The target is YbdF, an uncharacterized protein from Escherichia coli O157:H7.

Target sequence: MDKQSLHETAKRLALELPFVELCWPFGPEFDVFKIGGKIFMLSSELRGVPFINLKSDPQKSLLNQQIYPSIKPGYHMNKKHWISVYPGEEISEALLRDLINDSWNLVVDGLAKRDQKRVRPG

Starting binder sequence: GLDKLSPKEKEALDAYRSKAITGLMQFFDAADDNSNDPNAGKILAKKFEAMKKAQKELLAEAKKAEPSLAGIFDSVYNKIMKSSKELLDSYLQ

Folding the sequences together gives this model.
């Protein structure tokens, strides 16, 4: 996944998920993706380098950081529960989709049960 | 708008937003960590007050460092407080 494609691909994949709200509470430089009022993805730049913040299971987070050089502890986030994904050849669209879907589900699991039913149709 | 800020002003805004976002996300993570606790509302109410105090200190520090951005800092602070209060209220029902 190159520098020019990371944000566009992540945005498209996030918006395919049910009931996702894209907003800019911190200004236009931060694309903030919410489900049930909670953030599951944040995309921005650090010194011209794009990154994506995602919630991740702590064990899966540690494993992915060991396997993928472009996956690092979450920037601006609780590093136990969040990762940052940077551009890198090893970051495929399929991997990014899995990471984004996992983040959405983890955040939904933390919602009240009524809200979980509303955002998980079927 | 924000594209008209000087390099110094952009740096000050980025520094404040970084710290403010970090505090908000720590509160959201605390809610997730306590989502199954029967005392979640009481625990989060206490954590909300601690986070609010920390956010007020960050806001005051940011305004002192770059007074020209006070309105922008207030907007960020208000949105953080609204988001965190809405989450807390969902546990106090």
């Amino acid at each position: 996944m190159d520098k020019q494609s990371l944000h566009e691909t992540a945005k498209r994949l996030a918006l395919e998920l049910p009931f996702v709200e894209l907003c800019w509470p911190f200004g236009p430089e931060f694309d903030v993706f919410k489900i049930g009022g909670k953030i599951f993805m944040l995309s921005s730049e650090l010194r011209g380098v794009p990154f994506i913040n995602l919630k991740s299971d702590p064990q899966k987070s540690l494993l992915n950081q060991q396997i993928y050089p472009s996956i690092k502890p979450g920037y601006h986030m609780n590093k136990k529960h969040w990762i940052s994904v940077y551009p890198g050849e090893e970051i495929s669209e399929a991997l990014l989709r899995d990471l984004i879907n996992d983040s959405w589900n983890l955040v939904v699991d933390g919602l009240a049960k009524r809200d979980q039913k509303r955002v998980r149709p079927g | 708008g924000l594209d008209k800020l000087s390099p110094k002003e952009k740096e000050a805004l980025d520094a404040y937003r970084s710290k403010a976002i970090t505090g908000l996300m720590q509160f959201f993570d605390a809610a997730d960590d306590n989502s199954n606790d029967p005392n979640a509302g009481k625990i989060l109410a206490k954590k909300f007050e601690a986070m609010k105090k920390a956010q007020k200190e960050l806001l005051a520090e940011a305004k002192k460092a770059e007074p020209s951005l006070a309105g922008i800092f207030d907007s960020v602070y208000n949105k953080i407080m609204k988001s965190s209060k809405e989450l807390l209220d969902s546990y106090l029902q």

All structures and binding effects described here come from computation rather than measurement.

The first variant carries the binder substitutions I21M/D29Q/I80M, two in helix 1 and one in helix 3. Its parent, the starting design, has no reliable placement on the target, so the old residues have no assignable contacts. With these substitutions, the predicted hold on the target is about the same. The variant also lacks a defined binding mode, and the parent is kept.

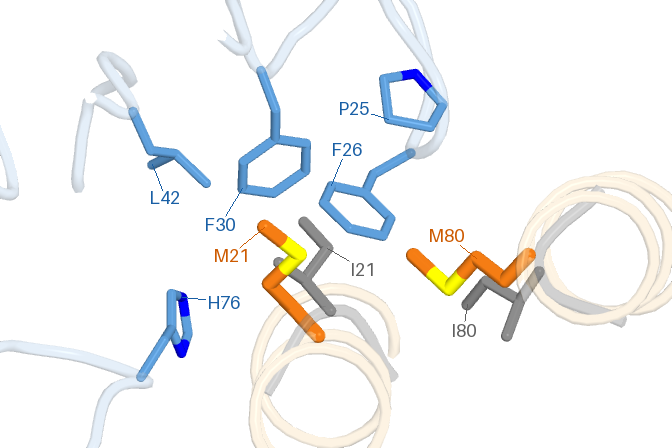
I21M and I80M near target P25, F26 and F30, with the old binder laid onto the new pose (old side chains gray, new ones orange, target residues blue). In every panel, a dashed line is a polar contact in that particular model; the description keeps to bonds found in a majority of the models.

D32W/D33S replaces two helix 1 aspartates, neither with a known partner. This variant is expected to bind as poorly as the parent. Removing two negative charges and adding a large ring does not settle the binder on the target, and neither substitution is retained.

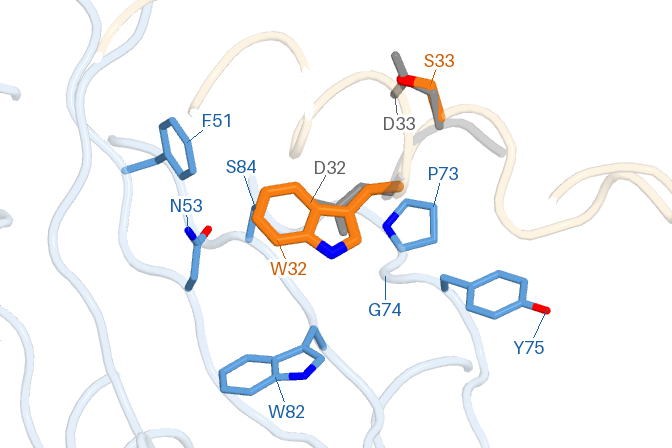
D32W and D33S near target F51, Y75 and W82, with the old binder laid onto the new pose.

M25Y/D29T/V76W puts an aromatic residue in each of helices 1 and 3 and removes a charge, again where no contacts can be assigned. Placed in the parent, it leaves predicted binding as poor as before. There is still no dependable complex to interpret, and the starting design remains the parent.

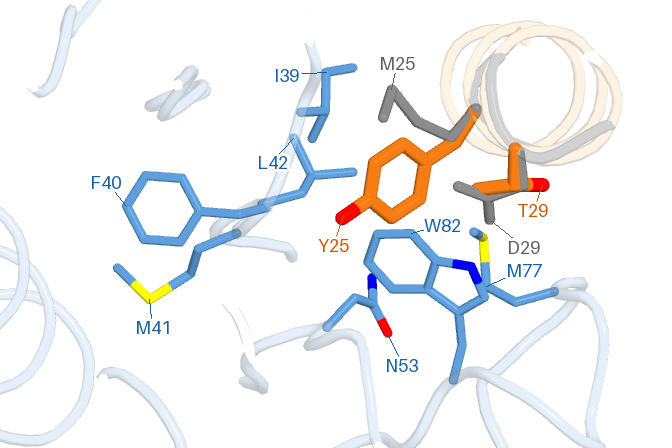
M25Y and D29T near target I39, M77 and W82, with the old binder laid onto the new pose.

T22R/L24I/I80L introduces an arginine and exchanges two aliphatic residues for their isomers, all at positions without established partners. The modelled hold on the target tightens, and this variant becomes the parent. The binder now has a defined position, with R22 against target H76 and both I24 and L80 against target F26. Covering that phenyl ring from two helices may anchor the complex, although the three contributions cannot be separated.

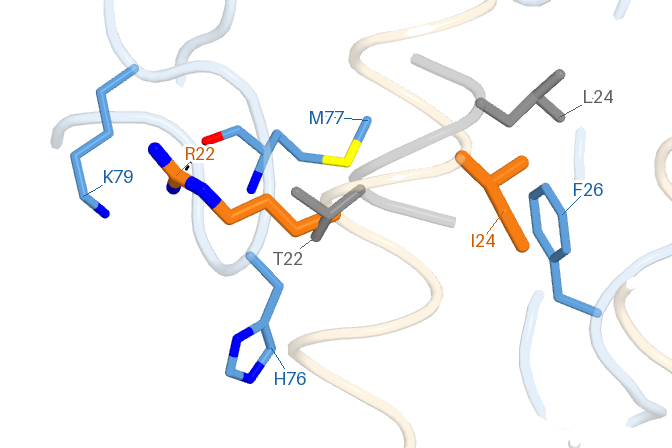
T22R and L24I with target F26, H76, M77 and K79.

M25I/S83N alters M25, which touches target F26, I39 and M77, and S83, which rests on target P25 and hydrogen-bonds to its backbone. The variant is expected to bind more strongly than the parent and is carried forward. Binder I25 meets target F26, L42 and M77, while N83 keeps the serine's contacts. Elsewhere, binder D29 reaches target W82, and L87 moves from target I39 to P25. The gain may reflect this wider repacking, but neither substitution can be credited alone.

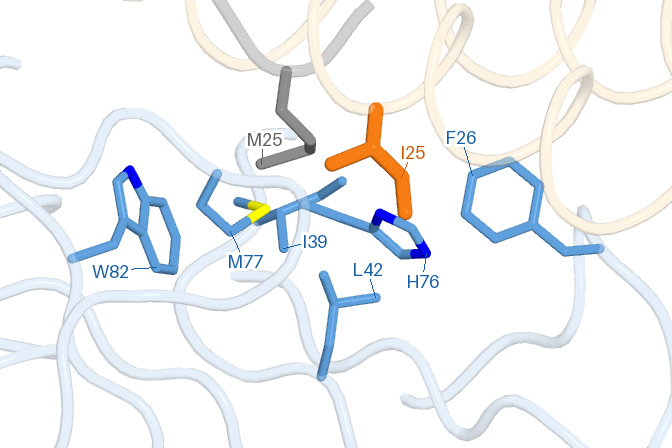
M25I with target F26, I39, L42 and M77.

R22Q shortens and neutralizes the side chain lying against target H76. It leaves computed binding about where it was, so the parent stands. Binder Q22 keeps that contact and adds a hydrogen bond to the histidine. Binder D29 and D32 engage target K79, but D29 releases target N78 and W82. These exchanges may cancel, and a positive charge appears unnecessary at position 22.

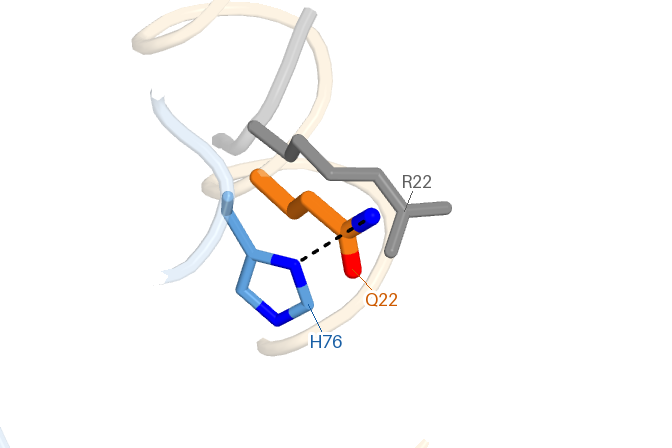
R22Q beside target H76.

F28Q places an amide in helix 1 where a phenyl ring only grazes target I39. The predicted hold tightens, and Q28 joins the parent. The glutamine lies along target K38 and I39 and hydrogen-bonds to the I39 backbone, a bond phenylalanine cannot make and a likely source of the gain. The binder also shifts: its R17 meets target F26, S18 meets target H76, and I25 trades target F26 and L42 for I39, while binder I24 leaves target F26.

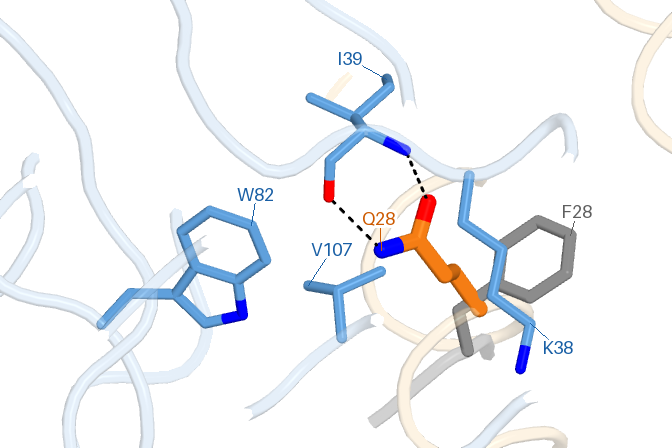
F28Q with target K38, I39 and W82, with the old binder laid onto the new pose.

I25M restores methionine where isoleucine now touches target I39, M77 and W82. The variant is predicted to bind more strongly than the parent, which it replaces. Binder M25 has the same three partners, and I24 takes over from R17 in packing against target F26. The unbranched, flexible methionine may fit this hydrophobic patch better in the shifted pose. A substitution accepted earlier as half of a pair can thus be worth reversing.

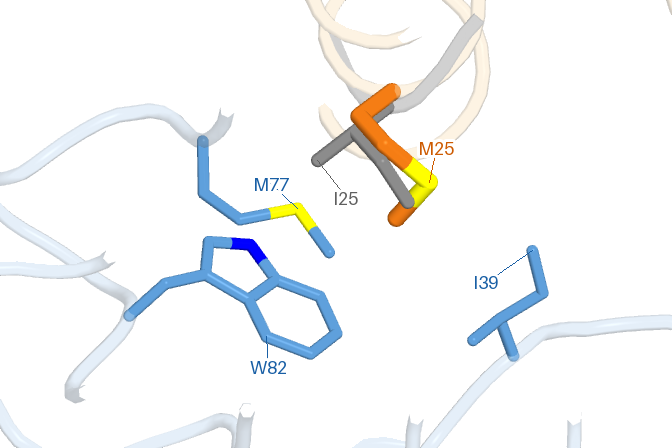
I25M with target I39, M77 and W82.

S18G/D32Q changes S18, which hydrogen-bonds to target H76, and D32, which forms salt bridges with target K38 and K55. The pair shifts predicted binding very unfavorably and is dropped. Binder G18 scarcely reaches the histidine. Q32 hydrogen-bonds to target K38 and the L106 backbone but cannot form either salt bridge. Lost charge pairing and glycine's tendency to destabilize helices are both plausible causes.

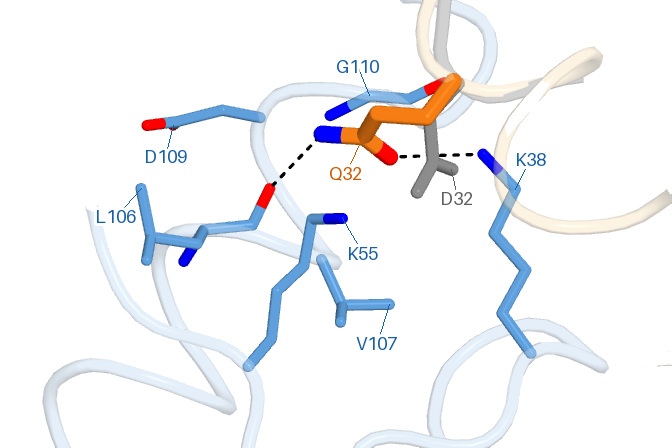
D32Q with target K38, K55, L106 and G110.

D14F/L80I replaces D14, which has no consistent partner, and L80, which rests on target F26. The modelled hold loosens, and the parent is kept. Binder F14 touches target F30, E45, L46 and Y75, and I80 still meets target F26, but the hydrogen bond from binder S18 to target H76 disappears. That loss, or the branching of isoleucine close to the helix backbone, may outweigh the added contact surface.

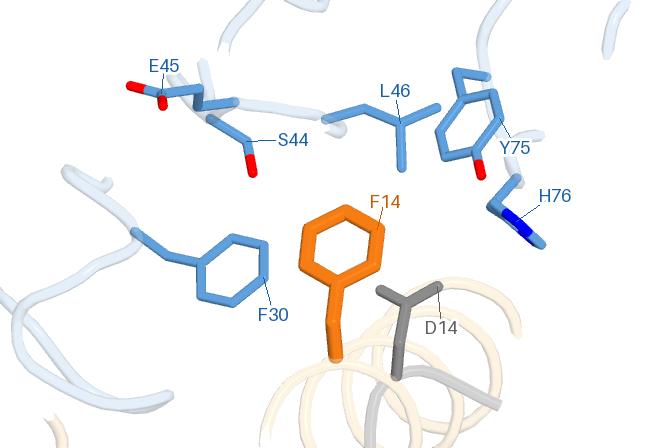
D14F with target F30, E45, L46 and Y75.

S18H/K79I alters the serine bonded to target H76 and a helix 3 lysine that lies against target P25. The variant is expected to bind more weakly than the parent and is set aside. Binder H18 touches target Y75 and H76 without the hydrogen bond, and I79 stays on target P25. Binder I21 and I24 lose target F30 and F26, respectively, suggesting that one or both substitutions disturb the seating of helix 1.

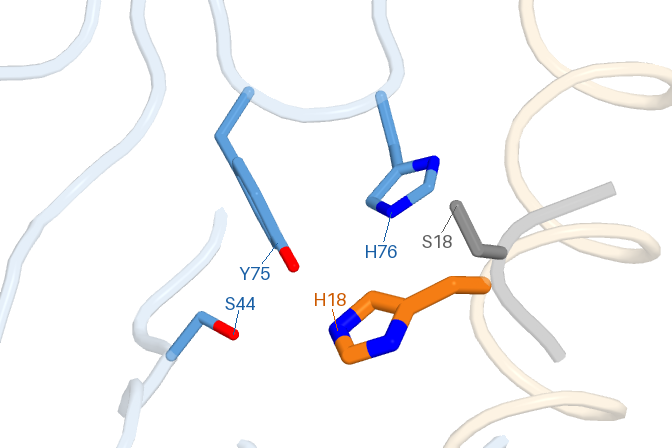
S18H with target S44, Y75 and H76.

K8E/M25I reverses the charge of K8, which makes no lasting target contact, and replaces the methionine on target I39, M77 and W82. Computed binding falls sharply, and the pair is discarded. Binder I25 keeps those partners and E8 gains none, but S18 loses target H76, and binder D14 approaches the like-charged target E29. Isoleucine has already compared unfavorably with methionine here, so it probably explains part of the loss. The share due to E8 is unknown.

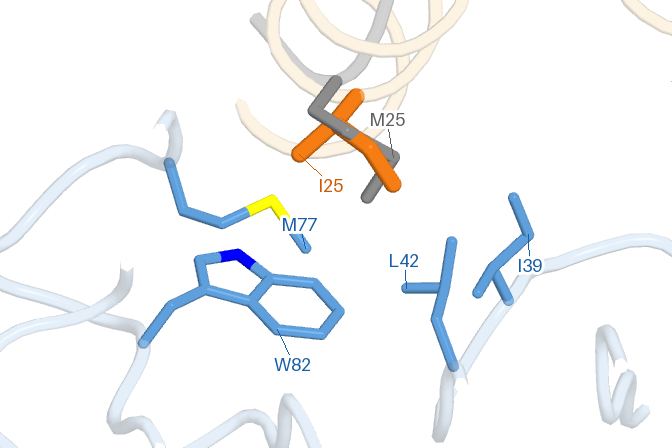
M25I with target I39, L42, M77 and W82.

Q28Y replaces the glutamine that lies along target K38 and bonds to the I39 backbone. The predicted hold loosens greatly, so Q28 stays. The binder can no longer be placed reliably on the target. A rigid phenol probably cannot reproduce the hydrogen-bond geometry of the flexible amide, even though it too is polar at its tip.

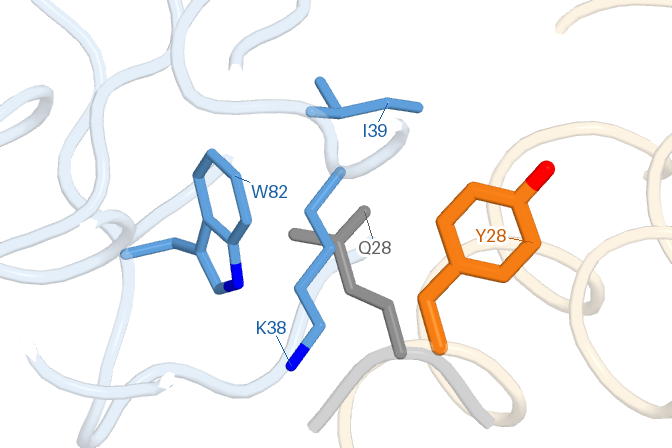
Q28Y with target K38, I39 and W82.

K79Y/L87I changes two helix 3 residues that touch target P25 and K38, respectively. The variant is predicted to bind more strongly than the parent, and both substitutions are kept. Each new residue retains its predecessor's contact, and Y79 adds a hydrogen bond to target K34. Tyrosine may suit this site by offering a ring to the proline and removing a positive charge near the target lysine, although I87 could also contribute.

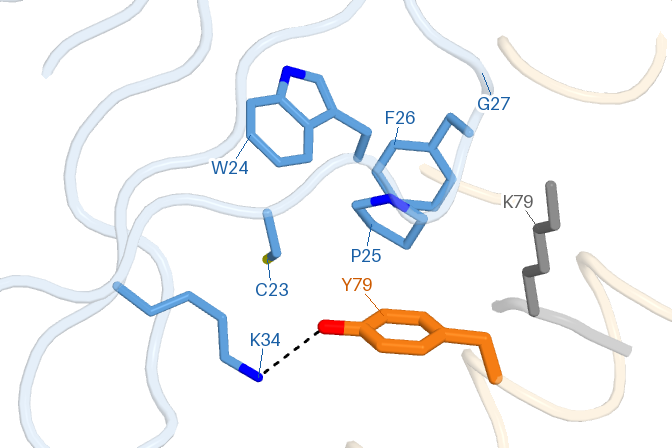
K79Y with target P25, F26 and K34.

I21M/S35L alters I21, which touches target F26, and the loop residue S35, which touches target G110. Placed in the parent, the pair shifts predicted binding very unfavorably and is not retained. Binder M21 extends to target I39 and L42 as well as F26, and L35 stays on target G110. However, binder R17 loses its bond to the target F26 backbone and its salt bridge with target E29, and binder D29 loses its bridge with target K55. The extra packing seems to come at the expense of these polar links.

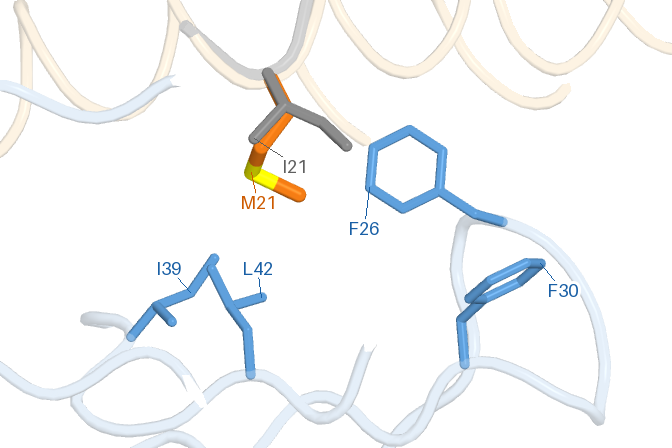
I21M with target F26, F30, I39 and L42.

Q28W puts an indole in place of the amide beside target K38 and I39. The modelled hold loosens, and the parent is unchanged. The binder adopts a different pose, with W28 against target F26, I39, M77 and W82 and no bond to the I39 backbone. Glutamine has now outperformed three aromatic residues, which suggests that its slim shape and backbone hydrogen bond matter more here than hydrophobic bulk.

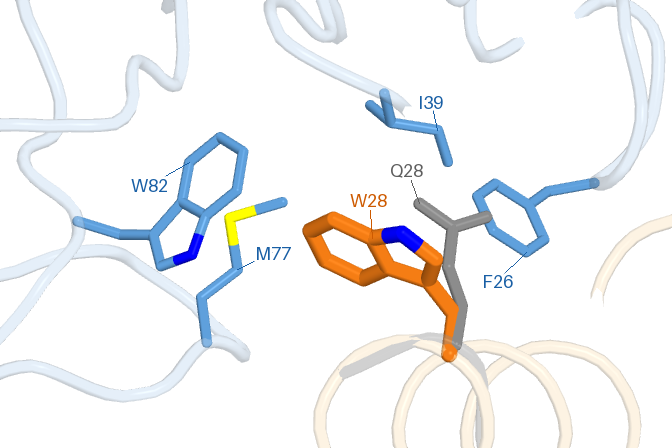
Q28W with target F26, I39, M77 and W82, with the old binder laid onto the new pose.

I21E/L80V changes two residues that both lie against target F26. The variant is expected to bind on par with the parent, which is kept. Binder E21 touches target F26 and L42, while V80 has no stable partner. Binder N83 exchanges its hydrogen bond to target K34 for one to the G37 backbone. The contacts do not explain why a new charge and reduced packing cost so little.

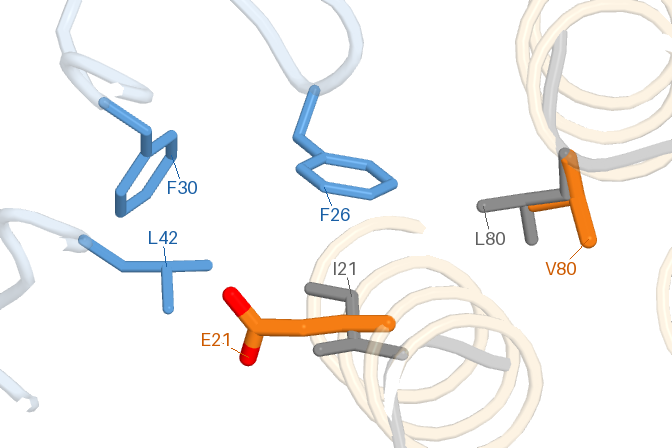
I21E and L80V with target F26, F30 and L42.

R22T/N83S restores two starting residues where R22 only brushes target H76 and N83 hydrogen-bonds to target K34. The pair gives a slight favorable shift in predicted binding and is carried forward. Binder T22 hydrogen-bonds to the backbone of target H76, and S83 preserves the bond to target K34. Short hydroxyl side chains may fit these sites with less loss of flexibility, though their separate effects are unresolved.

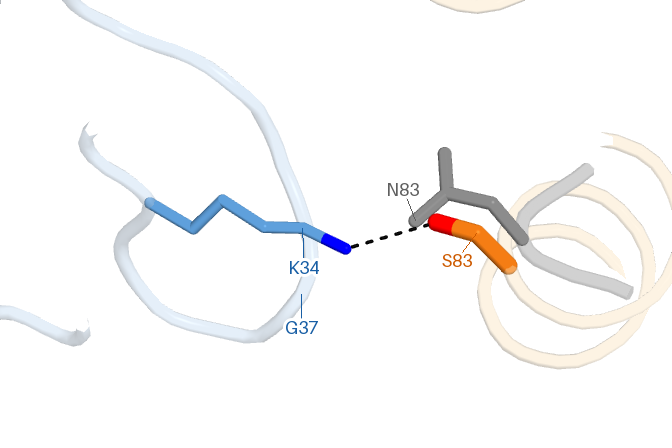
N83S with target K34 and G37.

S18Y enlarges the serine resting on target H76. The computed hold is essentially unchanged, and S18 is kept. Binder Y18 touches target F30, Y75 and H76 and hydrogen-bonds to target S44. These gains may be offset as binder R17 and L80 lose their packing against target F26 and S83 loses its bond to target K34.

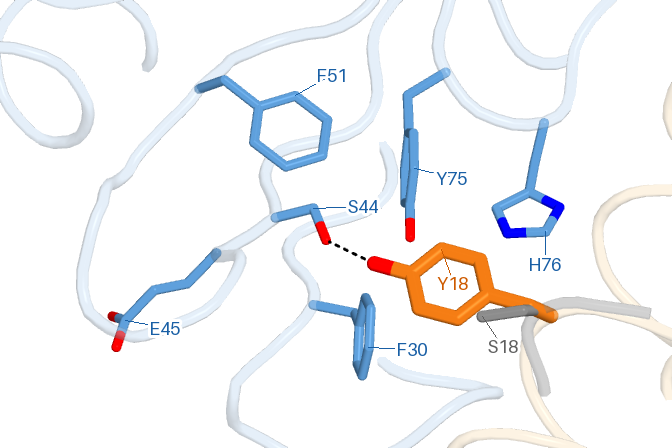
S18Y with target F30, S44, Y75 and H76.

The best design overall is the parent established by R22T/N83S. It differs from the start by L24I/F28Q/K79Y/I80L/L87I and is predicted to bind far better, through a confidently modelled interface.

Its sequence is: GLDKLSPKEKEALDAYRSKAITGIMQFQDAADDNSNDPNAGKILAKKFEAMKKAQKELLAEAKKAEPSLAGIFDSVYNYLMKSSKEILDSYLQ

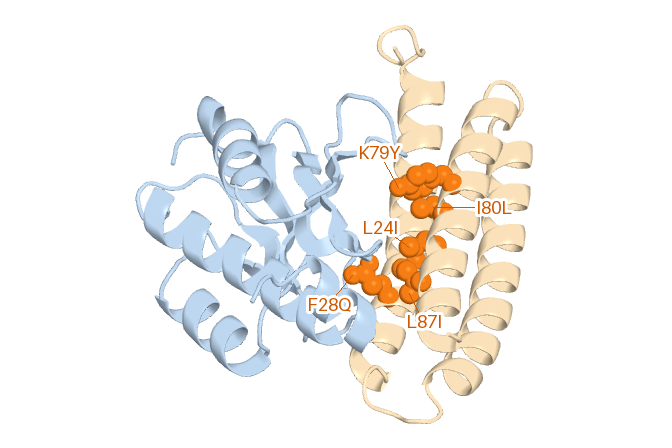
The whole final complex, with the target pale blue, the binder pale orange and side chains that differ from the start as orange spheres.

The predictions favor a binder that covers two hydrophobic patches on YbdF and surrounds them with polar links. At target I39, M77 and W82, they favor methionine over isoleucine at binder position 25, together with a glutamine at 28 that bonds to the target I39 backbone. These preferences are the best supported, because single substitutions isolate them. At target P25 and F26, the binder supplies aliphatic residues at 21, 76 and 80 and a tyrosine at 79 that also reaches target K34. The evidence for 21, 79 and 80 comes from combined substitutions, and the neutral I21E/L80V variant suggests some latitude.

Around these patches, the favored design pairs binder R17 with target E29 and binder D32 with target K38 and K55. Binder D29 hydrogen-bonds to target W82, while binder I87 and Y91 meet target K38. Small hydroxyl residues suffice at binder positions 18 and 22, beside target H76, and at 83, beside target K34. The predictions disfavor aromatic residues at 28, the joint loss of the serine at 18 and the charge at 32, and added bulk that gains packing while breaking existing hydrogen bonds or salt bridges.